Target, a helix-hairpin-helix domain-containing protein from Thiomicrorhabdus: MNKSYDTLQSVPGIGPKISQKLHRLGIHHPQDLCGQDPQNLYDSYQKLVGHPVDRCLLYVFRCAVYYCETAEPEAERLKWWFWKDQRETESNPN

Starting binder, an antibody Fv: VH: QVQLVESGPGRVKPSQTLSLTCTVSGDSIDENMTQYNWIRQPAGKELEWIGRILNNGIKYYNPSLKSRVTISVDRSKNEFSLTLNSVTAADTAVYFCGRNGVVNGLEYWGQGTLVTVSS VL: AIQMTQSPSTLSASVGDRVTITCRASQDIIDFLAWYQQKPGKAPKLLIYDGSKLLSGVPTRFSGSGSGTEFTLTISSLQPDDFASYYCQQSYDHYTFGRGTKVEIK

The two are predicted to dock like this:
Amino acid sequence: MNKSYDTLQSVPGIGPKISQKLHRLGIHHPQDLCGQDPQNLYDSYQKLVGHPVDRCLLYVFRCAVYYCETAEPEAERLKWWFWKDQRETESNPN
Amino acid sequence: QVQLVESGPGRVKPSQTLSLTCTVSGDSIDENMTQYNWIRQPAGKELEWIGRILNNGIKYYNPSLKSRVTISVDRSKNEFSLTLNSVTAADTAVYFCGRNGVVNGLEYWGQGTLVTVSS
Amino acid sequence: AIQMTQSPSTLSASVGDRVTITCRASQDIIDFLAWYQQKPGKAPKLLIYDGSKLLSGVPTRFSGSGSGTEFTLTISSLQPDDFASYYCQQSYDHYTFGRGTKVEIK
Repeated sequence: MNKSYDTLQSVPGIGPKISQKLHRLGIHHPQDLCGQDPQNLYDSYQKLVGHPVDRCLLYVFRCAVYYCETAEPEAERLKWWFWKDQRETESNPN
Repeated sequence: QVQLVESGPGRVKPSQTLSLTCTVSGDSIDENMTQYNWIRQPAGKELEWIGRILNNGIKYYNPSLKSRVTISVDRSKNEFSLTLNSVTAADTAVYFCGRNGVVNGLEYWGQGTLVTVSS
Repeated sequence: AIQMTQSPSTLSASVGDRVTITCRASQDIIDFLAWYQQKPGKAPKLLIYDGSKLLSGVPTRFSGSGSGTEFTLTISSLQPDDFASYYCQQSYDHYTFGRGTKVEIK
């Protein structure tokens, strides 16, 4: 019973504070993230609070949606910083 | 500007299926992060949440009702619906549809429709 | 499911009185609690969300406080339009309503 009342914290990168942000958006459980657009979640949260929010929140949302949509997620992709915006210089090394 | 209107039969016989529709105007059901709910209230009694549907199509039901309840969406008509199977007199109530918006609460409600379960 | 215990069930008051209504949650819901006003034959009307945030257009005599498991709705100076039933609702894990408080004229 105790685990089930905030199952969002089982998602990589989601602690108590980010779980609260998702609850304010009506996201209560990990499956609620399936099919969500991380940019949309981030934009909606900024609209809710009425000011810009650090882009790290967007990266955490990208990671969380990936995790919740993926049956066997790759361990390296469970780190929220994997989901940072790409830079032009990094796009050329390959 | 957002308006919600419940519609359906006012009387349903015991053991049959109650079906209601909520028509949404002034907003699209697909609007970002909005969620739609069904709530009921027997005469002189407390509000009971029946279930909700999220913008991604996921549905949740009150555990006490979930074996009998279905919520569905018709996006082409901007409507969402409630189906409650195997009704009894205990299901006699005013049924409301409700919508969350950006704020964390049911900001928009329909006027309610009385459904009486009787022979 | 999260249960909400609302008290009192009925409250008699006069215009100008300070009215306090309490809700207790069966578990920690942080501040995810809403308050509604309902008049006979009408749909409920949202007053307060997230424990203490007043919805635009709601008179400032209404206020909400509390967090965790204990929450309070206060009407600082009761007006004739405020005689109604009031419901709390948790919004932490889906929704659960309290049983309501009827505020009646004394």

The site centres on a target helix bearing Gln20, His23, Arg24 and Leu25 and the following loop, Gly26 to His29. It continues through Gln31 to Gln36 and onto the helical stretch from Asn40 to Leu48. Binder residues are marked heavy or light, and unmarked residues are the target's. Numbering is sequential along each chain. All structures and effects come from computer prediction, not measurement. Each mutant is made from and compared with the working design, the best so far.

Is the binder predicted to bind the target better with heavy N56T/V102L?

Result: Yes, better. Heavy Asn56 in CDR-H2 hydrogen-bonds to the backbone of Asp32 and Cys34, whereas threonine rests against Gly35 and Gln36. In CDR-H3, heavy Val102 only grazes Leu48, while the longer leucine reaches both Lys47 and Leu48, plausibly burying more nonpolar surface. Neither replacement is tested alone, and both enter the working design.

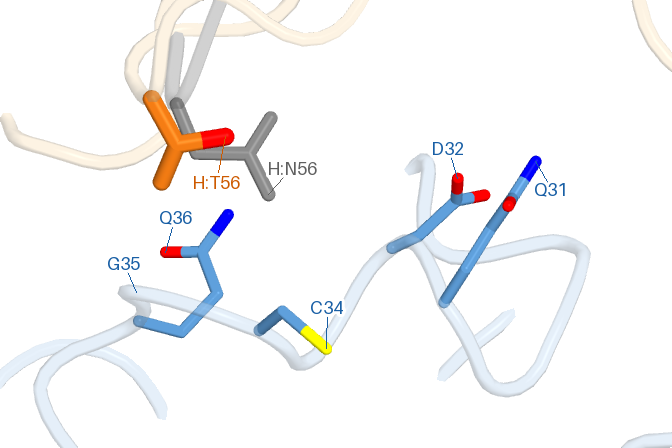
Heavy N56T near Asp32, Cys34, Gly35 and Gln36, with the old side chain gray, the new one orange and target residues blue. Here and below, any dashes link polar atoms that lie close in one sampled model; the text goes by what most predictions agree on, which may be fewer bonds.

Is the heavy N32P/light S91N mutant predicted to be the better binder here?

Result: Yes, predicted better. Heavy Pro32 in CDR-H1 touches Asn40 as the asparagine does, and light Asn91 in CDR-L3 keeps the serine's backbone hydrogen bond to His28. Heavy Met33 gains contact with Ser44. Proline may steady its loop, but such similar contacts explain little. Both replacements are carried forward.

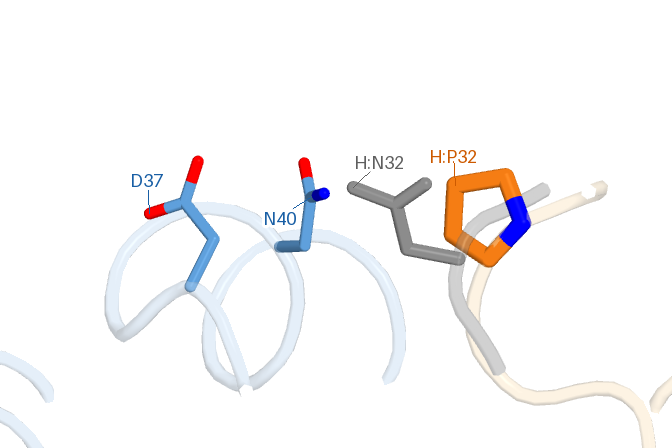
Heavy N32P beside Asp37 and Asn40.

Is heavy I58S/N104D expected to increase affinity for the target?

Result: No; a decrease is expected. Heavy position 58 in CDR-H2 is peripheral as either isoleucine or serine. Heavy Asn104 in CDR-H3 lies against Arg24, but aspartate scarcely reaches it and forms no salt bridge despite its complementary charge. Heavy Gln35, Arg52 and Asn55 also lose their hydrogen bonds to the Leu25 backbone, the Gly26 backbone and Gln36, respectively. The working design stays.

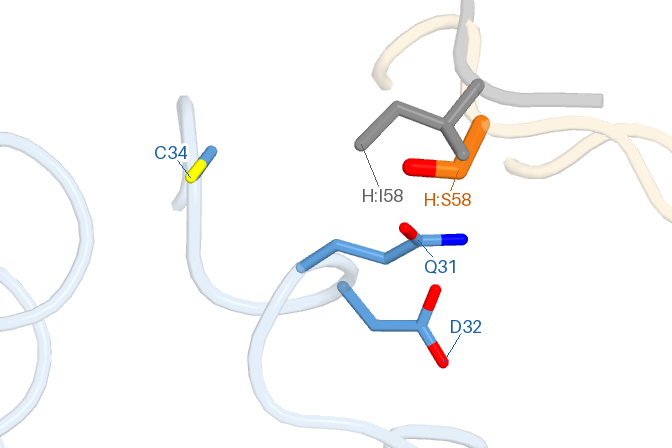
Heavy I58S near Gln31, Asp32 and Cys34.

What happens to predicted binding with heavy M33L/Q35L?

Result: It gets much weaker. In CDR-H1, heavy Leu33 keeps methionine's hydrophobic contacts with Leu25, Ile27 and Leu41 but misses Ser44. Heavy Leu35 lacks the amide that bonds to the Leu25 backbone, and heavy Arg52 lets go of Gly26. Backbone groups left without partners may account for the drop. Neither replacement is kept.

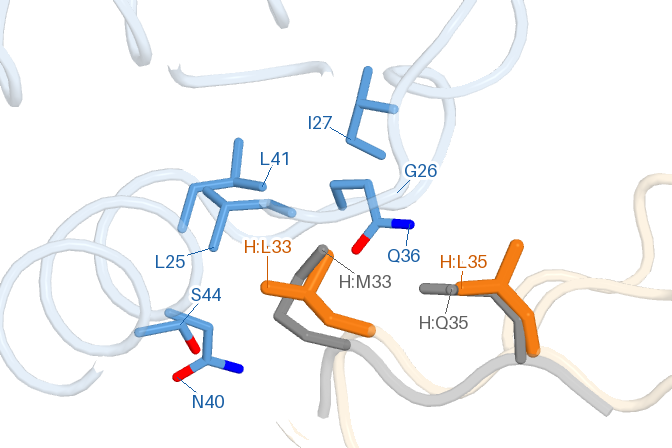
Heavy M33L/Q35L with Leu25, Gly26, Ile27, Leu41 and Ser44.

Is heavy T56Y/L102Q predicted to strengthen or weaken binding?

Result: Predicted to weaken it greatly. Heavy Tyr56 leaves Gly35, stays against Gln36 and adds a hydrogen bond to Asn40. Polar heavy Gln102 gives up most of leucine's contact with Lys47 and Leu48, while heavy Gln35 and Asn55 lose their bonds to Leu25 and Gln36. The new bond apparently cannot repay these losses, and the mutant is dropped.

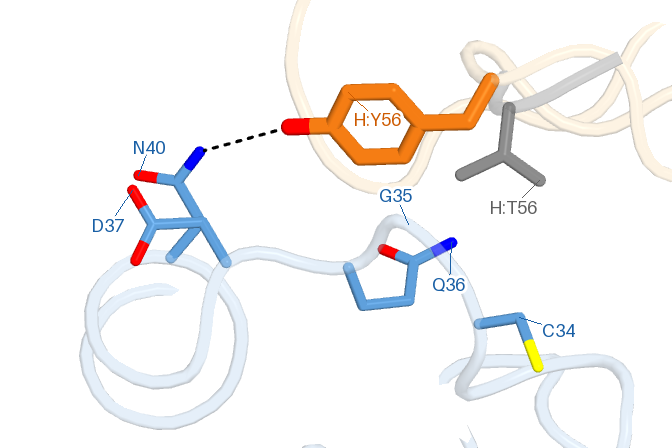
Heavy T56Y near Gly35, Gln36 and Asn40.

Claim: heavy T56P/light D50R and the working design are predicted to bind about equally. True or false?

Result: False; the mutant is predicted to bind far worse and is discarded. It cannot be placed reliably on the target, so its contacts are unknown. Light Asp50 in CDR-L2 normally forms a salt bridge with Arg24, which arginine would probably repel. Proline could also distort CDR-H2 where heavy Thr56 meets Gly35 and Gln36.

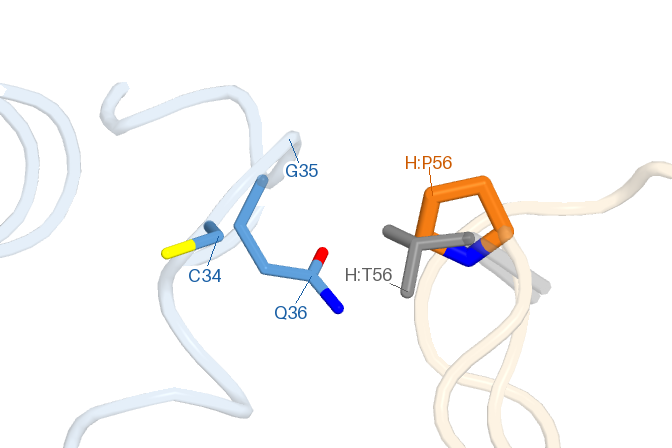
Heavy T56P laid onto the working design's pose, near Cys34, Gly35 and Gln36.

Does modelled binding improve with heavy R52L/light Y92E?

Result: No, it worsens. Heavy Arg52 in CDR-H2 hydrogen-bonds to His28 and the Gly26 backbone and pairs with Asp32. Leucine, shorter and uncharged, finds no lasting partner. In CDR-L3, light Glu92 bonds to His23 and, through its backbone, His28, but lacks tyrosine's packing against His23. These and other new contacts seem too little compensation, and the working design stands.

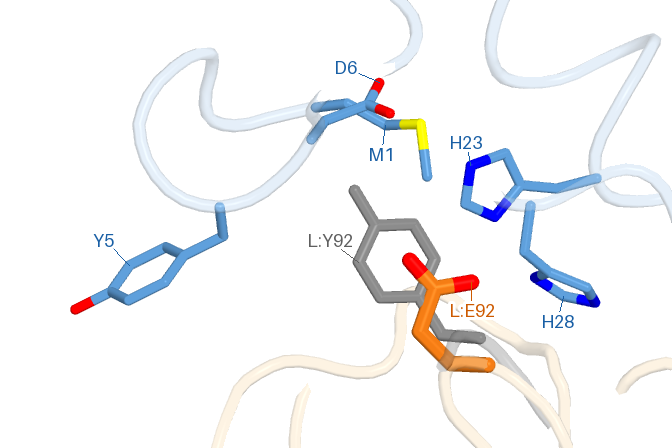
Light Y92E with Tyr5, His23 and His28.

Is heavy N104V/light D31N predicted to be the better binder?

Result: No, predicted worse. Heavy Val104 still leans on Arg24, but neutral light Asn31 in CDR-L1 loses the aspartate's salt bridge to it. The light Asn91 bond to His28 goes too. The missing charge is a likely cause, though valine may contribute. Neither is retained.

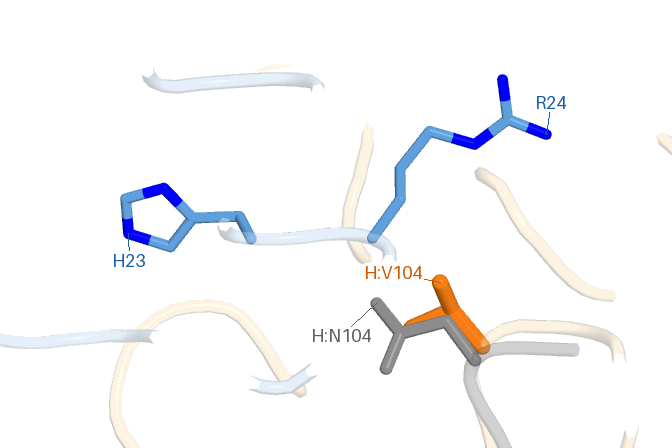
Heavy N104V beside His23 and Arg24.

Is heavy N55L/light D50Y expected to raise affinity?

Result: No; a decrease is expected. Heavy Leu55 in CDR-H2 cannot make asparagine's hydrogen bond to Gln36. Light Tyr50 lies against Arg24 in place of the aspartate's salt bridge, and a ring is probably a poorer partner there than a negative charge. The working design is unchanged.

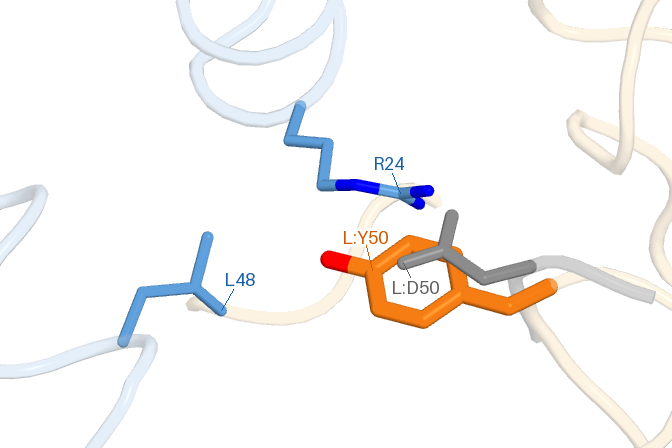
Light D50Y near Arg24 and Leu48.

What happens to computed binding with heavy T56A/Y60Q?

Result: It gets weaker. The small heavy Ala56 loses threonine's hold on Gly35 and Gln36. Heavy Tyr60 in CDR-H2 hydrogen-bonds to Gln31 and Asp32 and presses against the latter. Glutamine bonds to His28 instead, while heavy Arg52 loses its own bond to that histidine. Tyrosine's reach and hydroxyl seem better suited to this spot. The mutant is set aside.

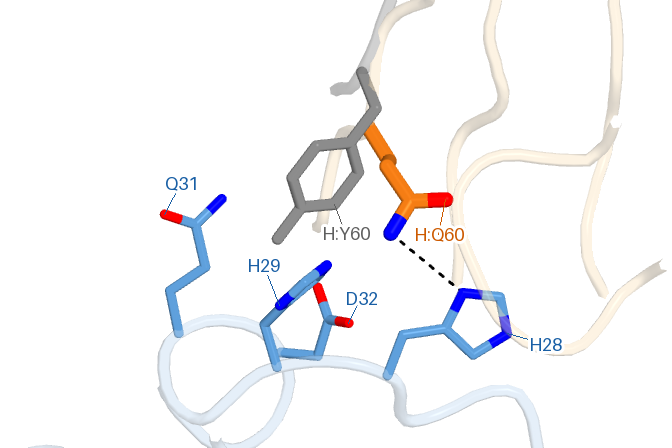
Heavy Y60Q with His28, His29, Gln31 and Asp32.

Is heavy L54M/light H94Q predicted to strengthen or weaken binding?

Result: Neither; predicted binding stays about the same. Heavy Met54 in CDR-H2 sits against Asp32 as leucine does. Light position 94 in CDR-L3 bonds to His28 through its backbone, which probably explains why glutamine can stand in for histidine. The working design keeps its existing residues.

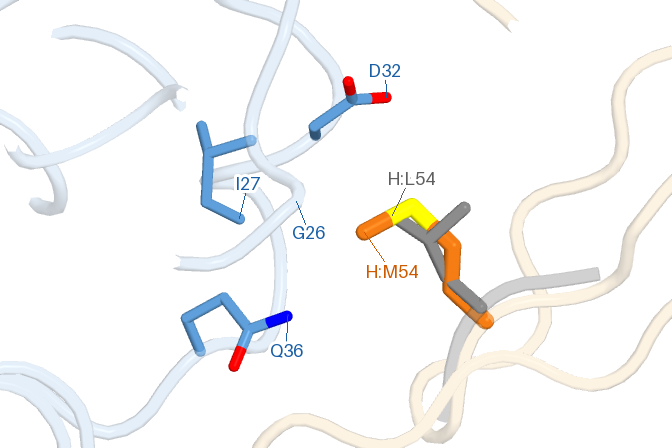
Heavy L54M near Gly26, Ile27, Asp32 and Gln36.

Claim: heavy N55H/L102V and the working design have about equal predicted affinity. True or false?

Result: False; the mutant is predicted to bind worse. Heavy His55 merely brushes Gln36, without asparagine's hydrogen bond. Returning to heavy Val102 gives up Lys47 and most of the contact with Leu48. This fits a preference for leucine's longer hydrophobic chain, although either replacement could be responsible. Both are left out.

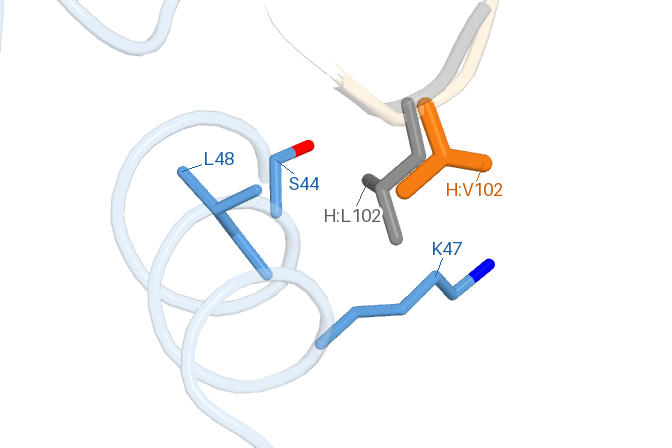
Heavy L102V beside Ser44, Lys47 and Leu48.

Is the binder predicted to bind better with heavy N55L/Y60V?

Result: No, far worse. Heavy Leu55 again loses Gln36, and heavy Val60, short and without a hydroxyl, forfeits tyrosine's bonds to Gln31 and Asp32. CDR-H1 also loses its contacts with Asn40 and Ser44 and its bond to the Leu25 backbone, suggesting a wider loosening. The working design remains.

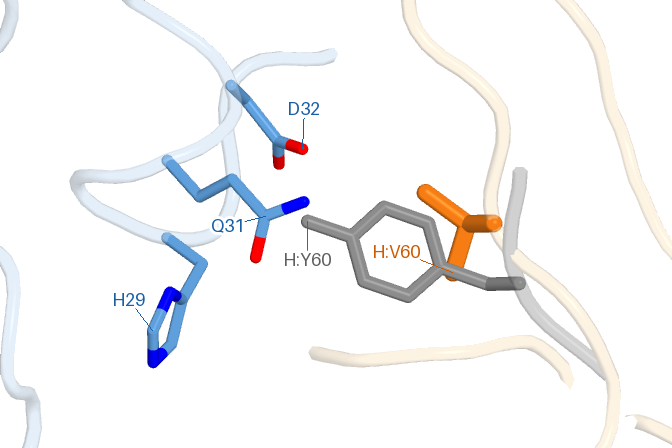
Heavy Y60V near His29, Gln31 and Asp32.

Is the heavy N104R/light D31E mutant predicted to be the better binder?

Result: No, predicted much worse. Heavy Arg104 stays against Arg24 and adds a bond to its backbone, but the hydrogen bonds from heavy Gln35 and Arg52 to Leu25, Gly26 and His28 disappear, perhaps displaced by its bulk. Light Glu31 keeps aspartate's charge yet loses the Arg24 salt bridge, so length appears to matter too. Neither replacement is adopted.

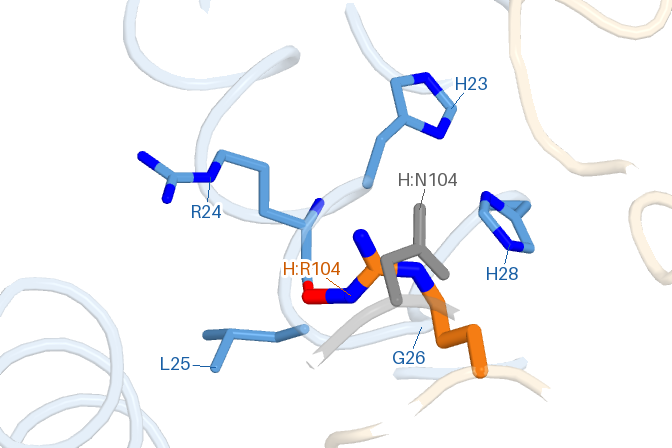
Heavy N104R with Arg24, Leu25, Gly26 and His28.

Is heavy Q35Y/light D93Q expected to increase affinity?

Result: No; a large decrease is expected, and the mutant is not kept. Its modelled placement is too uncertain to show contacts. Tyrosine may be too bulky where heavy Gln35 meets the Leu25 backbone, and glutamine may disturb the hydrogen bond from light Asp93 in CDR-L3 to His29.

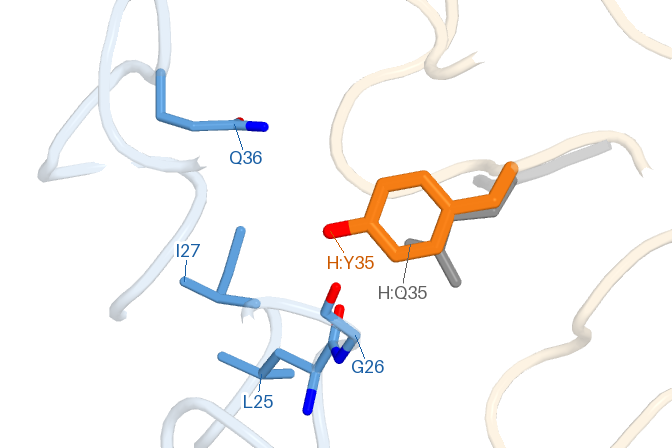
Heavy Q35Y laid onto the working design's pose, near Leu25, Gly26, Ile27 and Gln36.

The best design overall, predicted to bind far better than the start, carries heavy N32P/N56T/V102L and light S91N: VH: QVQLVESGPGRVKPSQTLSLTCTVSGDSIDEPMTQYNWIRQPAGKELEWIGRILNTGIKYYNPSLKSRVTISVDRSKNEFSLTLNSVTAADTAVYFCGRNGLVNGLEYWGQGTLVTVSS VL: AIQMTQSPSTLSASVGDRVTITCRASQDIIDFLAWYQQKPGKAPKLLIYDGSKLLSGVPTRFSGSGSGTEFTLTISSLQPDDFASYYCQQNYDHYTFGRGTKVEIK

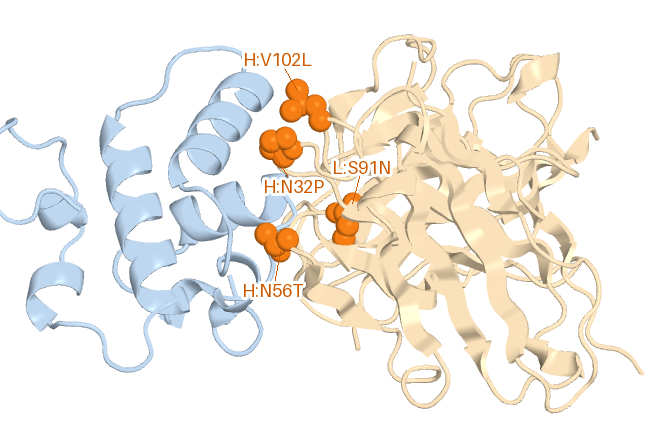
The whole final complex, with the target pale blue, the binder pale orange and side chains that differ from the start as orange spheres.

Since replacements come in pairs, what this target wants at each position is an inference. The predictions favor aspartates at light 31 and 50 to pair with Arg24, with heavy Asn104 alongside. Across the middle of the site they favor well-matched polar side chains: heavy Gln35 for the Leu25 backbone, heavy Arg52 for Gly26, His28 and Asp32, heavy Asn55 for Gln36, and heavy Tyr60 for Gln31 and Asp32. Hydrophobic heavy Met33 covers Leu25, Ile27 and Leu41, heavy Leu102 reaches Lys47 and Leu48, and aromatic light Phe32 and Tyr92 meet His23. Compact heavy Thr56 and the heavy Pro32/light Asn91 pair belong to the favored combination, while heavy 54 and light 94 tolerate the mild changes tried.

The predictions argue against removing or reversing the negative charge around Arg24, replacing hydrogen-bonding side chains with aliphatic ones, and adding bulk that wins a local bond while the bonds to the Leu25 and Gly26 backbone are put at risk.